Substitutions in a minibinder against an EfeO-type cupredoxin-like protein

The target is an EfeO-type cupredoxin-like domain-containing protein from a Gemmatimonadota bacterium.

Target sequence: MAVRSLTRAGVLLAALALAAPSRTGAQGTASERVQYVKVVGADYQFHAPASVEEGISVFHLVNAGSDVHQMTVIELGTGHTVKDFFDAMHAKGMPPAWAVTVGATPIIQKGTEALLALRLPPGKYVLACLIPASDGRSHTEKGMYQAFNVTPLAKAAAKPSAPAKAAPATPAKKP

Starting binder sequence: MNELLMEISKYIYPSAGFFLYVVRARFKDEKDFEEVLRRLLRYLRRKSKKSGKSKFTDEELIELLREVLEEMKKEKQ

All structures and outcomes here come from computational predictions assessed at the interface, not from measurements.

The first variant makes three substitutions in the binder: N2->V, R24->T and E30->T. N2 hydrogen-bonds to target D67 and touches V68, R24 lies against target P132, G136 and R137 while bonding to the A133 backbone, and E30 meets target S134. The variant ranks far lower than the start, which remains the parent sequence. No reliable pose emerges, so the cause is uncertain, though valine cannot replace asparagine's hydrogen bond and threonine lacks arginine's reach.

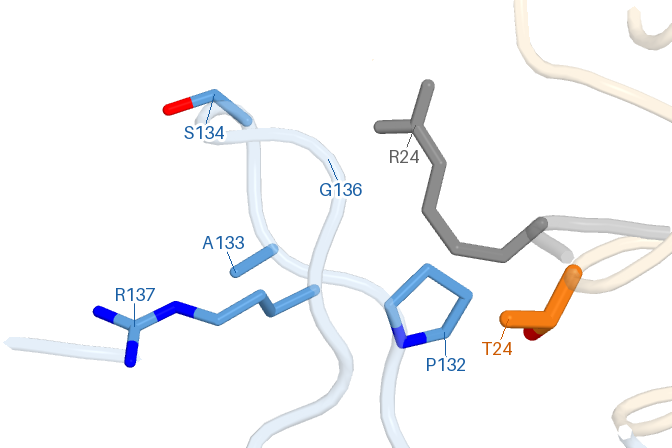
R24->T laid onto the starting pose, with the old side chain gray, the new one orange, and target P132, A133, G136 and R137 among the residues in blue. These views use one predicted model apiece and draw its polar contacts as dashes; only those that persist from model to model count as bonds in the text.

Next come S9->T, in the first helix against target I107, and P14->M, in a loop that grazes target T101 and A104. The pair is predicted to destabilize the complex greatly. Again the binder cannot be placed with confidence. Proline may hold the loop in shape, but neither substitution is tested alone.

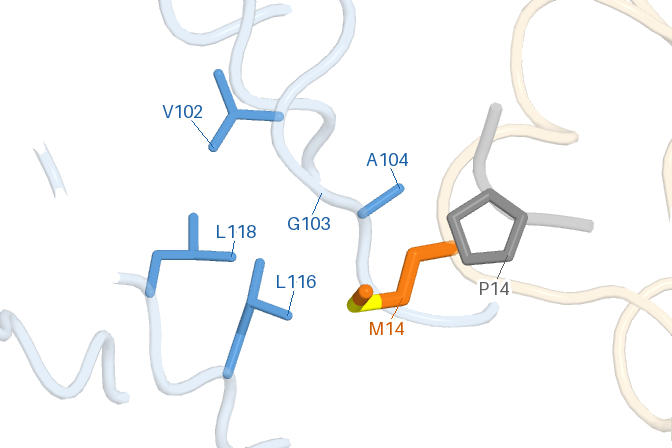
P14->M near target V102, G103 and A104.

Another variant combines L5->V, A25->E and F33->Y. Binder L5 and F33 both rest on target P132, while A25 brushes target G93. It ranks lower. Y33 keeps its contact, but V5 hardly reaches the target, and E25 sits near target E141. Looser packing and repulsion between the two acids are both plausible costs.

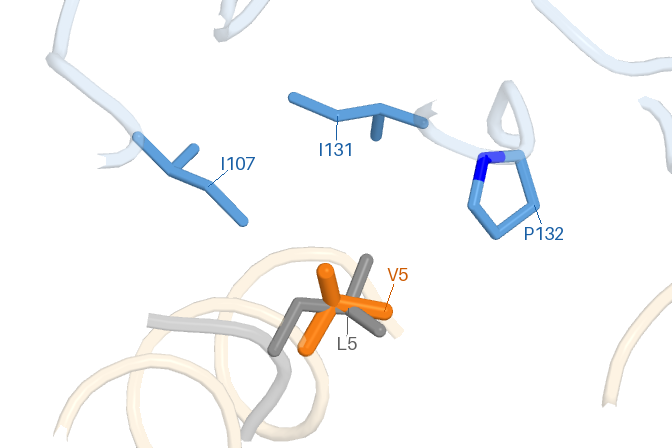
L5->V beside target I107, I131 and P132.

S15->E changes a loop residue that only skims target T101, and L20->F changes a second-helix residue resting on target P132. This variant ranks higher and becomes the parent sequence. In a shifted pose, E15 settles against target T101 and F20 stays on P132. Glutamate's greater reach may help, as may an aromatic face against the proline ring.

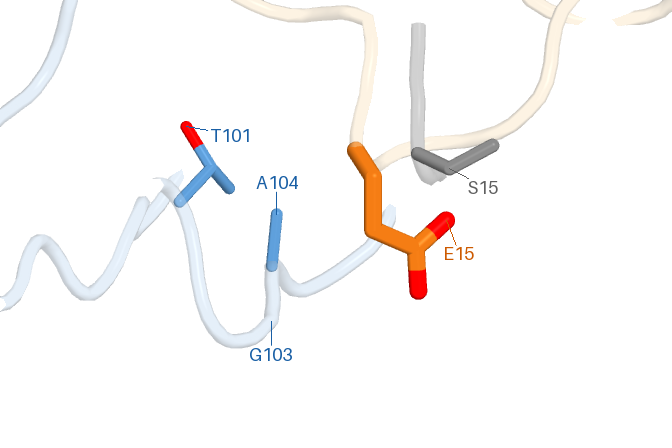
S15->E near target T101, G103 and A104, with the old binder laid onto the new pose.

The substitutions L5->I and A25->K alter residues that now touch target P132 and G93, respectively. Together they are predicted to stabilize the complex, and both are kept. These contacts survive, K25 adds a salt bridge to target E141, and the backbone of binder P14 gains a hydrogen bond to target Q70. A benefit from opposite charges would fit the earlier result with E25, although both variants also change position 5.

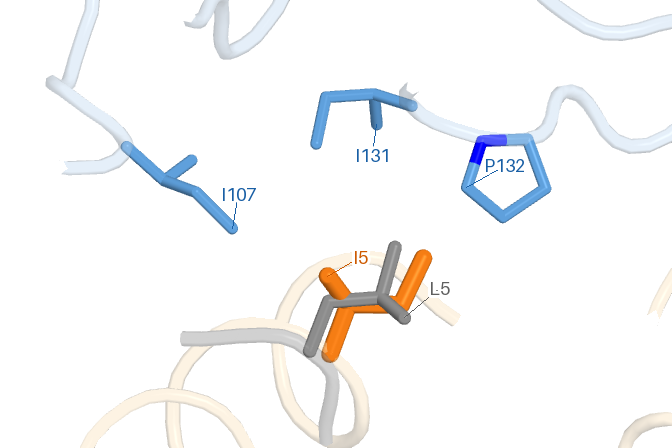
L5->I beside target I107, I131 and P132.

The next pair is F18->W and E30->K. In the second helix, F18 occupies a hydrophobic patch of target I74, F85, M89, P95 and L130; in the third, E30 touches target S134. The variant ranks higher, so both substitutions join the parent sequence. W18 lies against target M89, M94 and P95, while K30 scarcely meets S134. The broad indole may suit those nonpolar side chains, but the contacts do not clearly explain the gain.

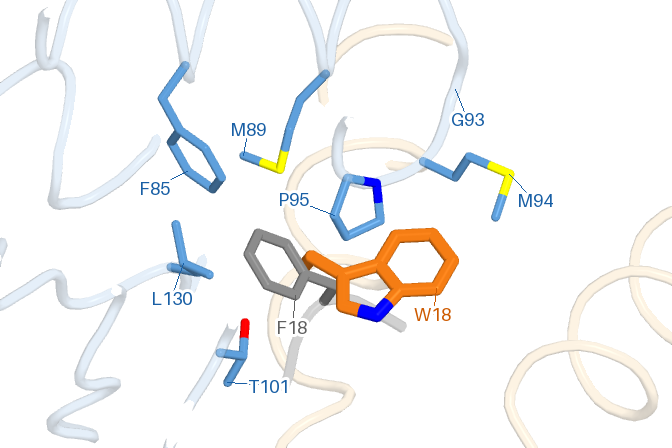
F18->W among target F85, M89, M94, P95 and L130.

V22->Y replaces a second-helix residue touching target G93, while F27->I and E34->I change positions with no consistent target contact. The ranking is essentially unchanged, and the parent sequence stays. Y22 reaches target M94 as well as G93, but the added contact brings no net benefit in this combination.

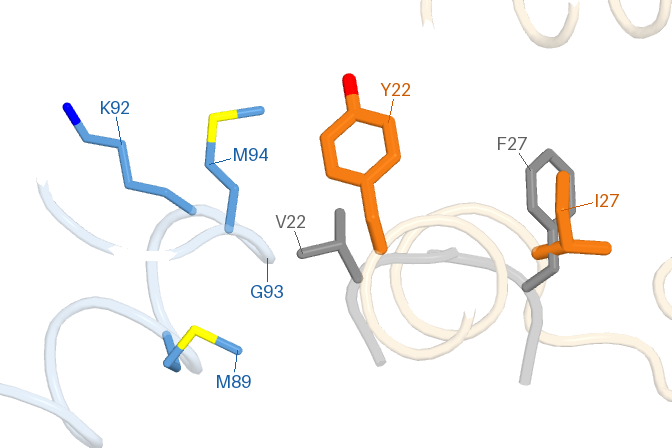
V22->Y and F27->I, with target M89, K92, G93 and M94.

M1->S and E15->H act on two loop residues: M1 touches target A133 and S134, and E15 touches target T101 and G103. The predicted effect is to destabilize the complex. S1 makes no lasting contact and H15 only grazes target T101, so lost packing at either site could be responsible.

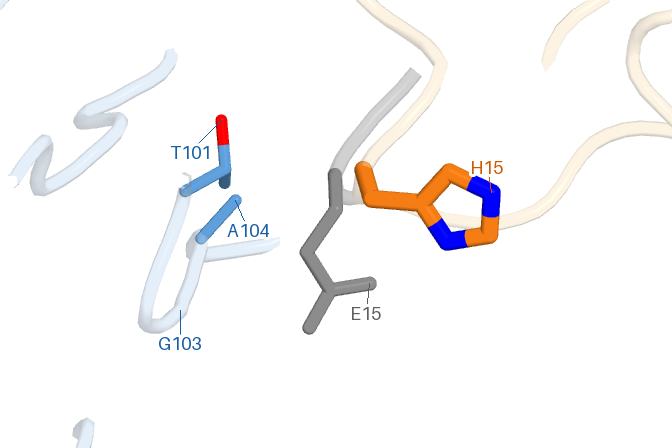
E15->H near target T101, G103 and A104.

Within the second helix, F20->I and V22->Q replace the residues facing target P132 and G93. This variant ranks below the parent sequence. I20 still meets target P132, and Q22 bonds to the target G93 backbone and touches M94. However, the pose shifts, binder E15 loses its contacts, and binder W18 moves off target M94 toward I74, F85 and T101. The new contacts apparently do not repay that rearrangement.

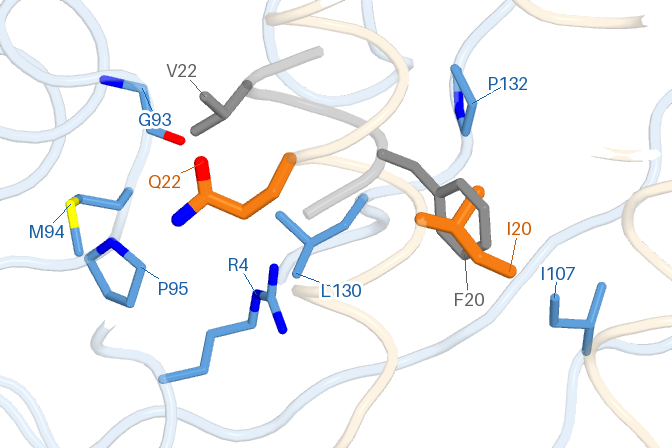
V22->Q and F20->I, with target G93, M94, I107 and P132.

A further variant carries M6->R, E15->K and V22->L. In the parent sequence, M6 rests on target I107, E15 on target T101 and G103, and V22 on target G93. It ranks far lower. R6 meets target Q109 instead, K15 has no stable partner, and L22 moves to target M94. Placing a charge by the hydrophobic I107 and giving up the loop contact are both likely penalties.

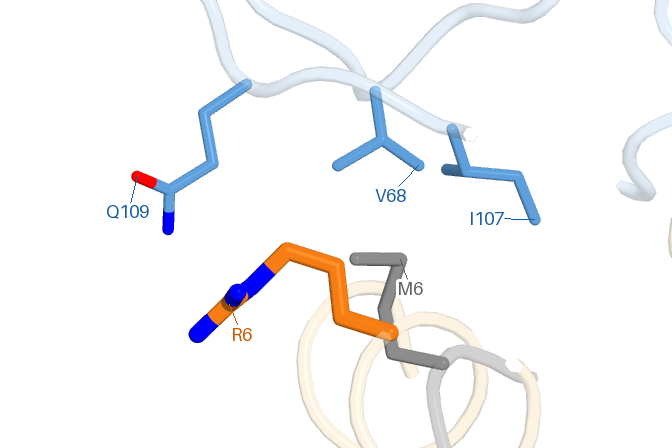
M6->R beside target V68, I107 and Q109.

M6->K changes the same neighbor of target I107, this time with W18->M, which replaces the ring lying on target M89, M94 and P95. A large destabilization of the complex is predicted. The binder shifts, K6 only brushes target Q109, and M18 touches target M89, P95 and L130. Both positive residues tried at position 6 leave I107, suggesting that this site prefers a nonpolar chain, though losing the indole may matter too.

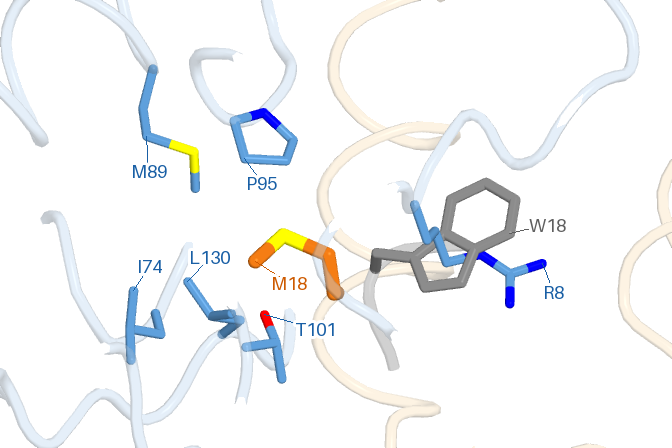
W18->M near target I74, M89, P95 and L130, with the old binder laid onto the new pose.

With W18->V and F20->W, tryptophan leaves the position facing target M89, M94 and P95 and appears at the one facing target P132. The result ranks far below the parent sequence. W20 spreads across target I107, L130, I131 and P132, but V18 misses target M94, the pose shifts, and binder P14 loses its bond to target Q70. Extra bulk at one site seems unable to replace bulk at the other, and may itself displace the binder.

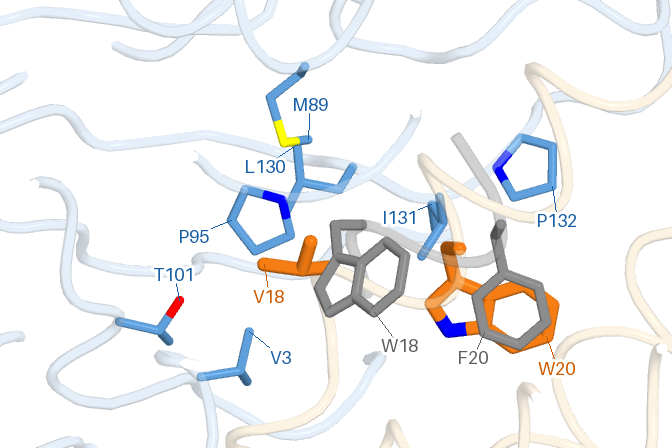
W18->V and F20->W, with target M89, P95, L130, I131 and P132.

I5->V and F20->Q both alter residues that press on target P132. This variant ranks lower. Both new side chains still reach the proline, but valine is smaller and glutamine is polar, so they probably cover it with less hydrophobic surface.

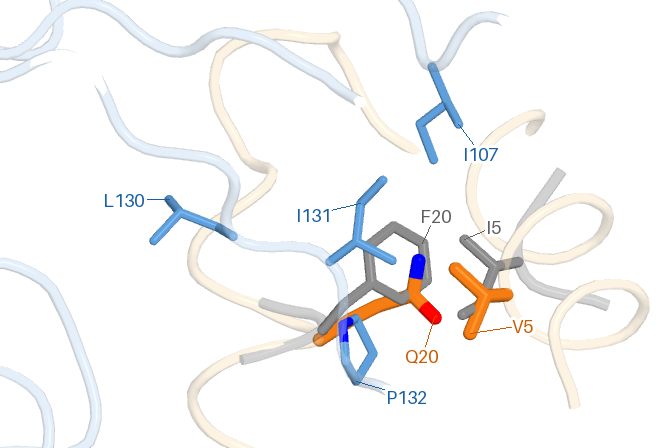
I5->V and F20->Q around target I107, L130, I131 and P132.

Target P132 is also the partner of both residues replaced by I5->M and F33->R. These substitutions are predicted to destabilize the complex severely. M5 touches target I131 and P132, whereas R33 leaves the proline and only skims target S134 and G136. The pose shifts, and binder M1 loses its contacts. Exchanging an aromatic ring for a charge in this nonpolar cluster is a likely cause, although M5 may share the blame.

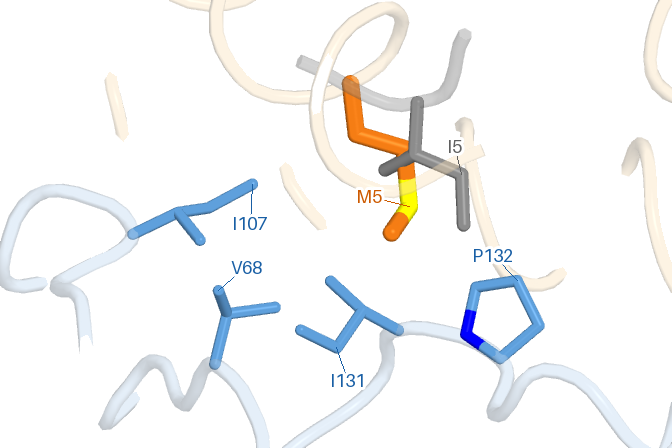
I5->M beside target V68, I107, I131 and P132.

V22->Y returns, now with K50->E and I62->M. V22 touches target G93, K50 in the third helix has no regular target contact, and I62 in the fourth grazes target M94. The variant ranks higher, and all three substitutions are kept. Y22 spans target G93 and M94, and binder K25 trades its salt bridge for a hydrogen bond to the target H90 backbone. E50 and M62 gain no contacts. Because Y22 also appears in a variant with unchanged rank, the accompanying substitutions seem to matter, in ways their contacts do not explain.

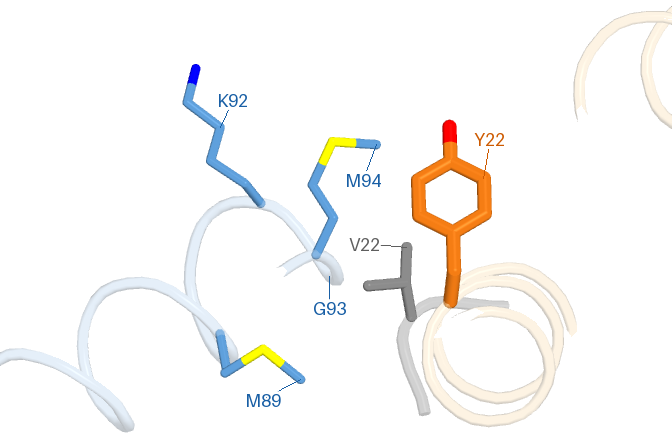
V22->Y beside target M89, K92, G93 and M94.

This variant is the best overall, ranking far higher than the start with a confidently predicted interface. It carries L5->I, S15->E, F18->W, L20->F, V22->Y, A25->K, E30->K, K50->E and I62->M.

Final binder sequence: MNELIMEISKYIYPEAGWFFYYVRKRFKDKKDFEEVLRRLLRYLRRKSKESGKSKFTDEELMELLREVLEEMKKEKQ

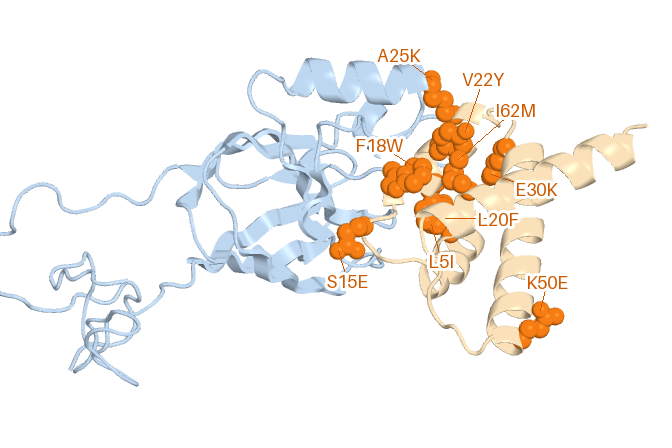
The final complex, with the target pale blue, the binder pale orange, and side chains that differ from the start as orange spheres.

The predictions favor a binder that covers two nonpolar areas, although no substitution is tested alone. Around target P132 and I107, they favor binder I5, M6, F20 and F33. Around target M89, G93, M94 and P95, they favor the aromatic binder residues W18, Y21 and Y22. Supporting these are binder N2 bonding to target D67, the P14 backbone bonding to target Q70, E15 against target T101 and G103, R24 along target P132 and G136, and K25 within reach of target H90 or E141.

The predictions disfavor variants with positive charges at binder positions 6, 15 or 33, an acid at 25, or smaller side chains at 5, 18 or 20. They also tend to disfavor new contacts gained at the cost of the loop's hold at positions 14 and 15.